# Fitting an antibody Fv to a glutaredoxin domain

An arginine in a glycine-rich loop is the landmark of this site, offering both a positive charge and a long side chain to pack against. The target is a glutaredoxin domain-containing protein from unclassified Nitrospirota, possibly one domain of it.

Target: MILYSTDWCPQCKKAKAYLDSLGVSLVEYDVDADEAKRAEMLEKSKGSRGVPLIDVEGIIIRGNNQAAIKKAVEKKRNPE

Starting Fv: VH: EVQLVESGGGLVKPGGSLKLSCAASGFTFSKFDMSWVRQTPEKRLEWVATITSNSKYIYYPDSVKGRFTISRDNAKNSLYLQMSSLRSEDTAMYYCARQALLSPKPENEGYWGQGTSVTVSS VL: EIVLTQSPALMAASPGEKVTITCSVSLSASNALFFWYQQKSETSPKPWIYGYSKLVSGVPVRFSGSGSGTSYSLTISSMEAEDAATYYCQQEVNGIQTFGGGTKLEIK

Backbone model:
């Protein structure tokens, strides 16, 4: 799972805490510090600069939408 | 020093066309997403269009979609707005705007030009 | 669809008074970006506050921003004559930008 965030973003901190509570393996990128990862985020968001952006193995979730995050994680744990 | 200078405004009849330009200087133009924002005679601010730094993603509100086209030329440090099928409600001051980056540094902050006036009237 | 409602539309304050301007958002998103702008007569709007609470460079420290979800505020701790202006809030969600109607602040 990938989390695109900034250190000043309260919703990013909430999303990180929620993802940790689901027991997922998480990679976090600071898009203020890493220009290449900012560009990667913008490709996934179709140019939207809002954070957090969460990539659940190809399922792109905009914001700390915990219901969508949970659904995406469950889908990837139980593929059909 | 950051500068954004809009031009190309004027008086046009309903159904007409007009192309606005914005010349940028004093910063790395290709680093920033750019927008057009207009201010109506009633002083309402209305977003008109956004184009990403590499031109790959473009956004419009429904009110101008299909009538307006935003474009940029990074080699010329220039932003454009092609307007067609103009209506009286398009009458406004049109501002060229540099979008802030996410980083909280002064060189990454937003900036608006002084505007160019568009009047759509019979 | 998204509407930003500023309150009040018009107010006046004496030098030294605390001023609070509010902005209600009809639909919030946890990835929303939020901004405030100051506009003085015959000039373009200037970025003033970004990230709901961060001051743009050069903005006096008597200004502050706060809020979350659907309710945001701009506060001036002690009104000065140069603060008389129109203030606009703005939200950006998934590339779509929406402005509030403005609050005109006058000095008494």
């Amino acid at each position: 799972m990938i989390l695109y965030s900034t250190d000043w973003c309260p919703q990013c901190k909430k999303a990180k805490a929620y993802l940790d509570s689901l027991g997922v393996s998480l990679v976090e990128y600071d898009v203020d510090a890493d220009e290449a990862k900012r560009a990667e985020m913008l490709e996934k968001s179709k140019g939207s600069r809002g954070v957090p952006l969460i990539d659940v193995e190809g399922i792109i979730i905009r914001g700390n939408n915990q219901a969508a995050i949970k659904k995406a994680v469950e889908k990837k744990r139980n593929p059909e | 020093e950051v500068q954004l200078v809009e031009s190309g405004g004027g008086l046009v009849k309903p159904g007409g066309s007009l192309k606005l330009s914005c010349a940028a200087s004093g910063f790395t133009f290709s680093k920033f997403d750019m927008s057009w924002v207009r201010q109506t005679p009633e002083k309402r601010l209305e977003w008109v269009a956004t184009i990403t730094s590499n031109s790959k993603y473009i956004y419009y509100p429904d009110s101008v979609k299909g009538r307006f086209t935003i474009s940029r030329d990074n080699a010329k440090n220039s932003l454009y707005l092609q307007m067609s099928s103009l209506r009286s409600e398009d009458t406004a001051m049109y501002y060229c705007a540099r979008q802030a980056l996410l980083s909280p540094k002064p060189e990454n902050e937003g900036y608006w030009g002084q505007g160019t006036s568009v009047t759509v009237s019979s | 669809e998204i509407v930003l409602t500023q309150s009040p539309a018009l107010m006046a304050a004496s030098p030294g008074e605390k001023v609070t301007i509010t902005c209600s958002v009809s639909l919030s998103a946890s990835n929303a970006l939020f901004f405030w702008y100051q506009q003085k007569s015959e000039t373009s709007p200037k970025p003033w506050i970004y990230g709901y609470s961060k001051l743009v460079s050069g903005v006096p420290v008597r200004f502050s921003g706060s809020g979350s979800g659907t309710s945001y505020s701009l506060t001036i701790s002690s009104m000065e004559a140069e603060d008389a202006a129109t203030y606009y809030c703005q939200q950006e969600v998934n590339g779509i930008q929406t402005f509030g109607g403005g609050t005109k602040l006058e000095i008494k």

All structures and binding effects here are computed, and none has been tested experimentally. Numbering is sequential along each chain. Binder residues are marked heavy or light, and unmarked residues belong to the target. Each variant is built on and compared with the reference, the best design so far.

## 1. Heavy 59 and light 33

The first variant has asparagine in place of heavy Tyr59 and arginine in place of light Leu33. The tyrosine, in CDR-H2, packs against Gly47 and hydrogen-bonds to the Lys46 backbone, while the CDR-L1 leucine rests on Arg49.

The modelled interaction gets weaker. The asparagine only grazes Gly47, and the new arginine brings positive charge near Arg49. Lost packing and repulsion could both contribute.

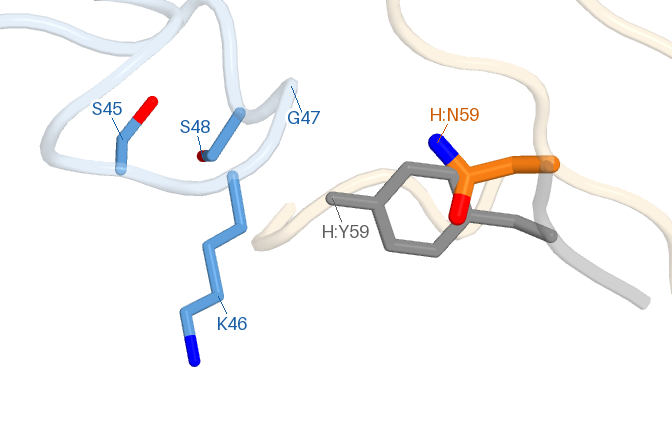
Asparagine (orange) in place of heavy Tyr59 (gray), with target residues Ser45 to Ser48 in blue. In every panel, a dashed line is a polar contact in that particular model; some don't hold up in repeat predictions, and the text doesn't count them.

## 2. Heavy 59 and light 30

Next come leucine in place of heavy Tyr59, the ring over Gly47, and arginine in place of light Ser30. The serine fits against Gln11, Gly63 and Asn64, hydrogen-bonding to the Asn64 backbone.

This pair is predicted to bind worse. Leucine hardly reaches Gly47, and the arginine trades the serine's contacts for Asn65. Either loss may be responsible.

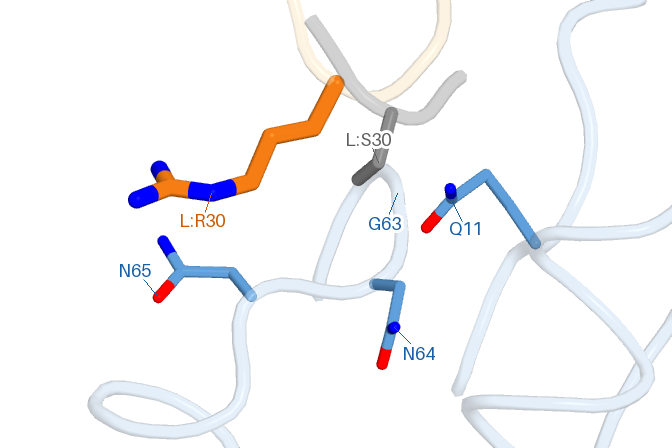
Arginine in place of light Ser30, near Gln11, Gly63, Asn64 and Asn65.

## 3. Heavy 33 and light 52

Here we have proline in place of heavy Asp33, which brushes Arg38 from CDR-H1, and glutamine in place of light Tyr52, which lies on Pro10 from CDR-L2.

The replacements are predicted to be tolerated. Proline makes no lasting contact and glutamine only skims Pro10, suggesting that neither original side chain is essential.

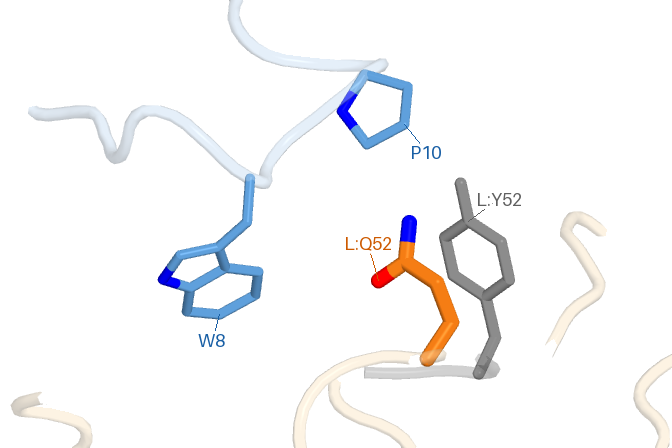
Glutamine in place of light Tyr52, beside Trp8 and Pro10.

## 4. Heavy 56 and light 95

This variant puts tyrosine in place of both heavy Lys56 and light Gly95. The lysine forms a salt bridge with Glu43, and the CDR-L3 glycine just reaches Ser48.

Together they are expected to hurt. Light Tyr95 spreads across Leu42, Gly47, Ser48 and Arg49, but heavy Tyr56 finds no steady partner, and heavy Tyr57 loses its hydrogen bond to Glu43. The added packing may not repay the lost polar contacts.

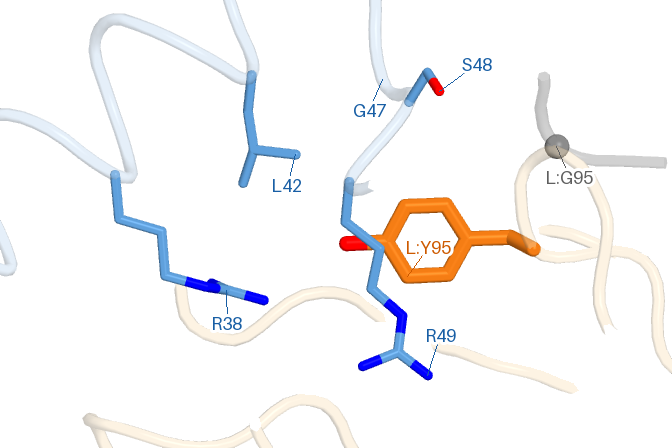
Tyrosine in place of light Gly95, with Arg38, Leu42 and Gly47 to Arg49.

## 5. Light 54

The single replacement is leucine in place of light Lys54, a CDR-L2 residue at the fringe of Trp8.

Predicted binding is essentially unchanged. Leucine does pack against the tryptophan, but this peripheral contact apparently adds little.

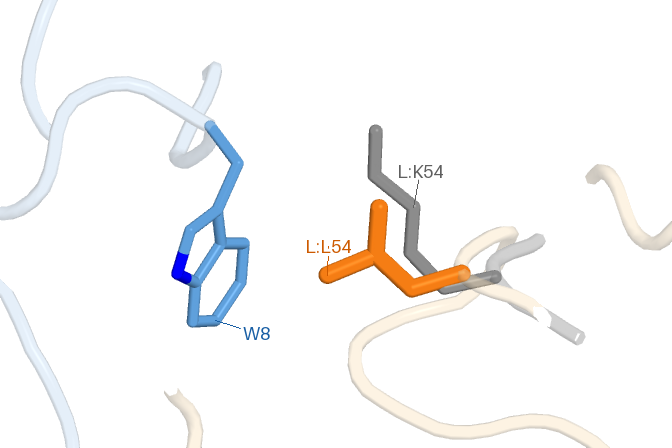
Leucine in place of light Lys54, next to Trp8.

## 6. Light 31 and 52

Now there is glycine in place of light Asn31, which lies against Arg62 and Gly63, and phenylalanine in place of light Tyr52, the neighbour of Pro10.

The combination is predicted to be damaging. Phenylalanine contacts both Trp8 and Pro10, whereas glycine keeps only faint contacts and light Ser30 loses its hold on Asn64. A loosened CDR-L1 is a plausible cause, though the glycine is not tested alone.

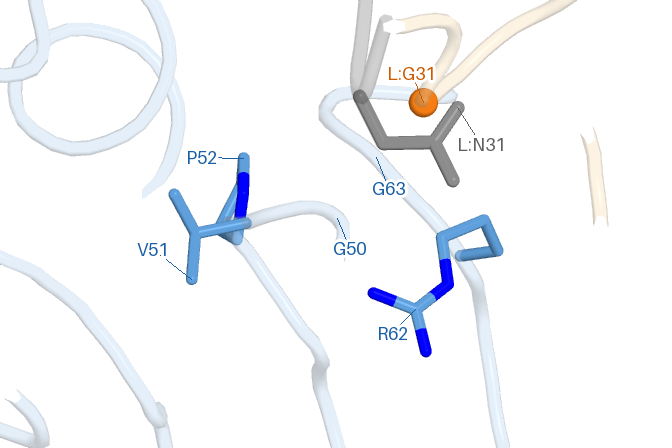
Glycine in place of light Asn31, with Gly50 to Pro52, Arg62 and Gly63.

## 7. Heavy 59

Phenylalanine in place of heavy Tyr59 removes the hydroxyl from the residue that covers Gly47 and bonds to the Lys46 backbone.

The modelled interaction gets stronger, and this becomes the reference. The hydrogen bond goes, but the Gly47 packing stays, as it does not with asparagine or leucine. A flat ring probably suits the exposed glycine backbone, while the hydroxyl may not repay the cost of shedding water.

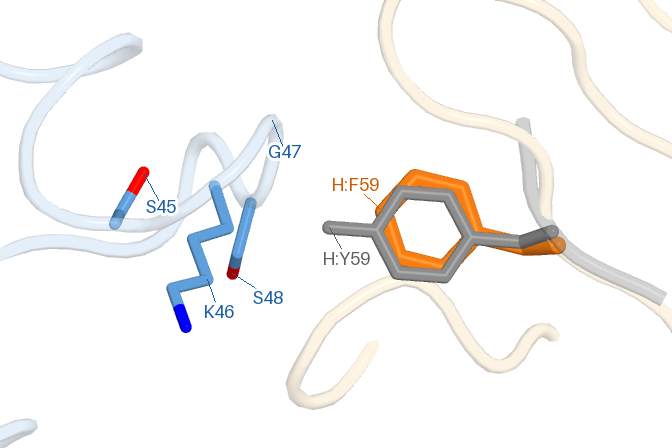
Phenylalanine in place of heavy Tyr59, beside Ser45 to Ser48.

## 8. Heavy 102 and light 33

The replacements are valine in place of heavy Leu102 and tyrosine in place of light Leu33. In the reference, the CDR-H3 leucine brushes Asp32 and Arg49, and the light-chain leucine sits against Arg49 and Gly50.

The variant is predicted to bind worse. Valine meets Thr6 and Trp8, while tyrosine meets Trp8 and Arg49 but leaves Gly50. The contacts offer no clear explanation.

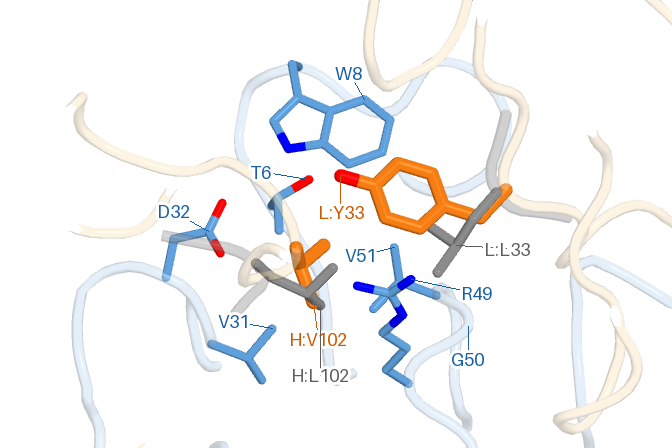
Valine in place of heavy Leu102 and tyrosine in place of light Leu33, around Trp8, Asp32, Arg49 and Gly50.

## 9. Heavy 101 and light 31

This one has tyrosine in place of heavy Leu101, which has no consistent target contact, and aspartate in place of light Asn31, beside Arg62 and Gly63.

The pair is predicted to be advantageous, and both replacements enter the reference. Tyrosine packs against and hydrogen-bonds to Arg38. Aspartate adds Gly50 packing and a salt bridge to Arg62. Each engages an arginine, so either could account for the gain.

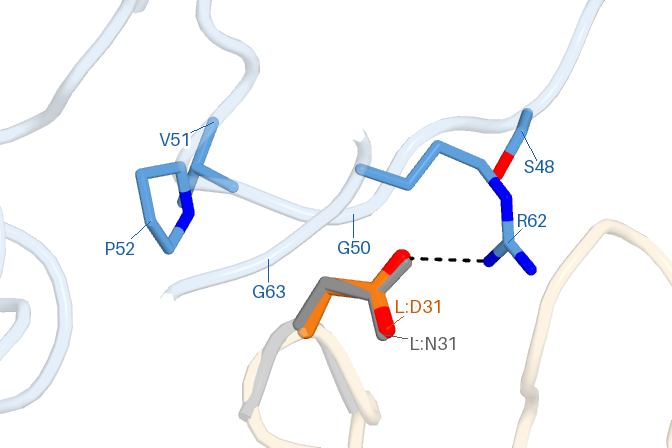
Aspartate in place of light Asn31, with Ser48, Gly50 to Pro52, Arg62 and Gly63.

## 10. Light 92

Tryptophan in place of light Glu92 changes the CDR-L3 residue that forms a salt bridge with Arg49.

This is expected to hurt. Tryptophan packs against Arg49, and heavy Asp33 picks up a salt bridge to it, but heavy Lys56 and Tyr57 lose contacts with Glu43. The arginine seems to prefer its charge partner at light 92.

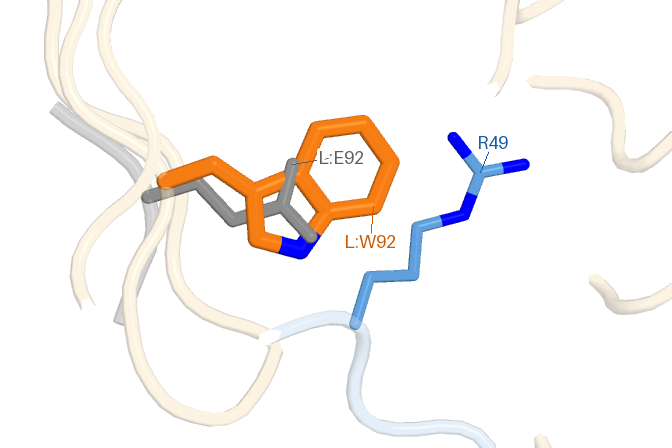
Tryptophan in place of light Glu92, against Arg49.

## 11. Light 30 and 31

Here leucine goes in place of both light Ser30, which contacts Gln11 and Asn64, and light Asp31, which contacts Gly50, Arg62 and Gly63.

The modelled interaction gets much weaker. Light Leu30 lies on Gly63, and light Leu31 scarcely reaches Val51. The backbone hydrogen bond and salt bridge both vanish, suggesting that this polar patch is poorly served by hydrophobic side chains.

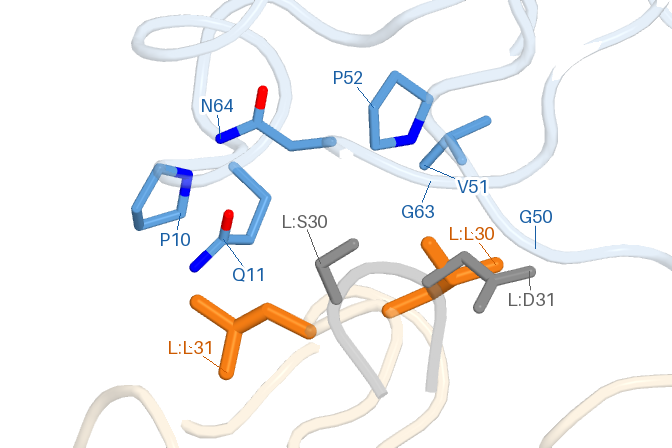
Leucines in place of light Ser30 and Asp31, with Gln11, Gly50, Val51, Gly63 and Asn64.

## 12. Light 30

Leucine in place of light Ser30, the hydrogen-bond partner of Asn64, now appears alone.

It is predicted to bind worse, though less severely than the double replacement. Leucine shifts to Gly63 and Asn65, and light Asp31 loses its salt bridge. Like arginine earlier, it may be too large for the serine's niche. The comparison also suggests that leucine at light 31 carries its own cost.

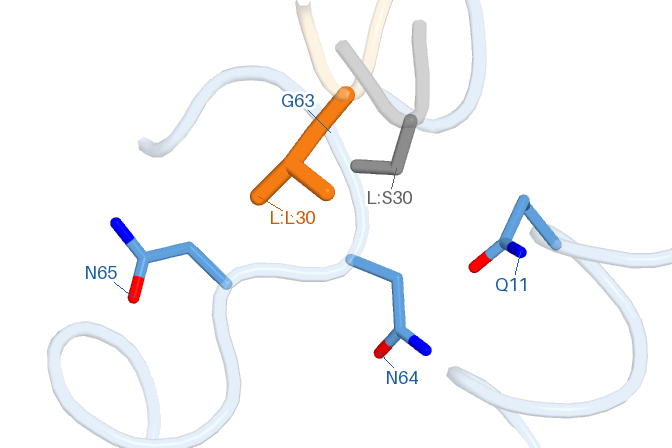
Leucine in place of light Ser30, near Gln11 and Gly63 to Asn65.

## 13. Heavy 101 and light 94

This variant has leucine in place of heavy Tyr101, giving up the ring on Arg38, and aspartate in place of light Asn94, which leans on Arg62.

The changes are predicted to be damaging. Aspartate makes a salt bridge with Arg62, but leucine merely brushes Asp32. This fits a useful role for the tyrosine, without ruling out a cost from the extra acid.

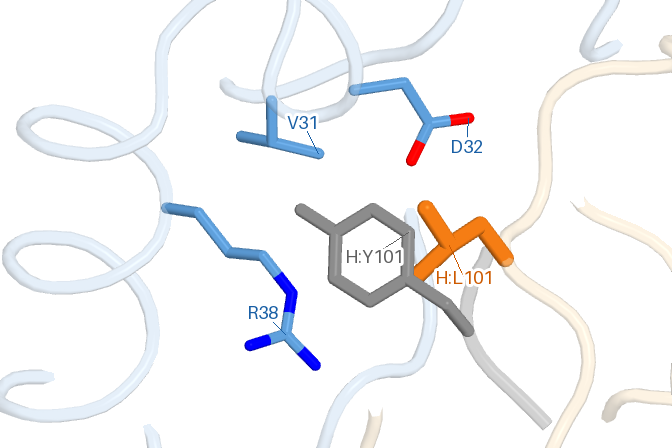
Leucine in place of heavy Tyr101, with Val31, Asp32 and Arg38.

## 14. Light 33

Asparagine in place of light Leu33 puts a polar group where leucine covers Arg49 and Gly50.

The modelled interaction weakens. Asparagine only grazes these residues and Trp8, and light Asp31 and Asn94 lose contacts with Arg62. Since the arginine and tyrosine variants also fare worse, albeit with other replacements, leucine's shape and nonpolar surface probably both matter.

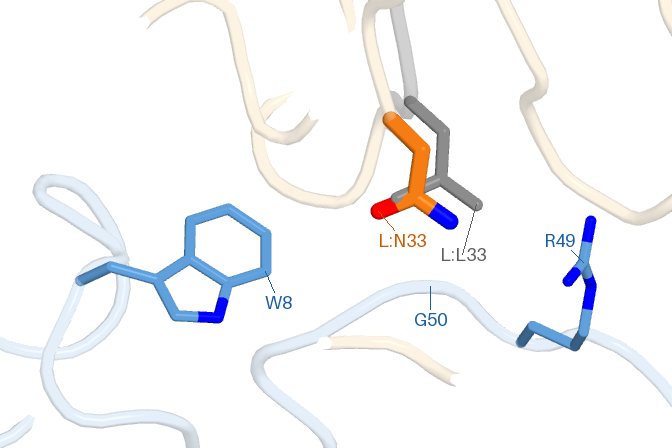
Asparagine in place of light Leu33, near Trp8, Arg49 and Gly50.

## 15. Heavy 33 and light 31

The replacements are phenylalanine in place of heavy Asp33, now at the edge of Arg49, and asparagine in place of light Asp31, the salt-bridge partner of Arg62.

This variant is predicted to bind better and becomes the reference. Phenylalanine packs against Leu42 and Arg49, heavy Tyr101 gains a hydrogen bond to Glu35, and asparagine retains Gly63. The new packing plausibly outweighs the lost salt bridge, though neither replacement is isolated.

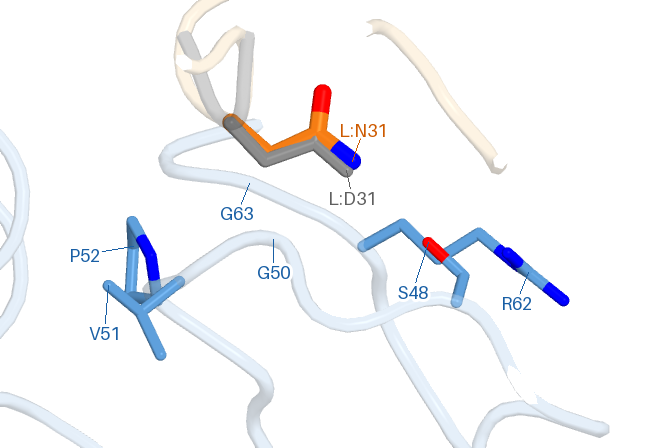
Asparagine in place of light Asp31, with Ser48, Gly50 to Pro52, Arg62 and Gly63.

## What this target wants

The best design is variant 15: VH: EVQLVESGGGLVKPGGSLKLSCAASGFTFSKFFMSWVRQTPEKRLEWVATITSNSKYIFYPDSVKGRFTISRDNAKNSLYLQMSSLRSEDTAMYYCARQAYLSPKPENEGYWGQGTSVTVSS VL: EIVLTQSPALMAASPGEKVTITCSVSLSASNALFFWYQQKSETSPKPWIYGYSKLVSGVPVRFSGSGSGTSYSLTISSMEAEDAATYYCQQEVNGIQTFGGGTKLEIK

It carries heavy Phe33, Phe59 and Tyr101, with the light chain back at its starting sequence. It is predicted to bind far better than the start, with a confidently modelled interface.

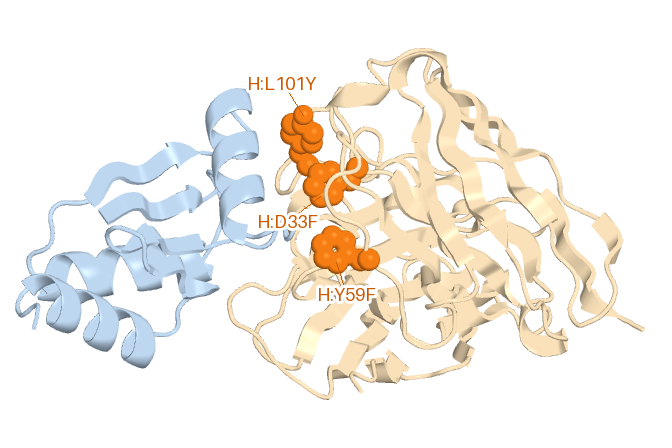
The final complex, with the target pale blue, the binder pale orange and side chains differing from the start as orange spheres.

The predictions favor surrounding Arg49 with an acid at light 92, leucine at light 33 and hydrogen bonds from heavy Gln99 and the heavy Ala100 backbone. They favor aromatic rings on the heavy chain: Phe59 over Gly47, Phe33 against Leu42 and Arg49, and Tyr101 along Asp32, Glu35 and Arg38. Only Phe59 shows its predicted benefit as a lone replacement.

The preferred designs also keep heavy Lys56 opposite Glu43, a small serine at light 30 for the Asn64 backbone, and asparagine or aspartate at light 31. Light 52 and 54 appear more permissive. The models argue against bulk at light 30, leucine or glycine at light 31, positive charge beside Arg49, and trading the Arg49 or Glu43 salt bridges for packing alone.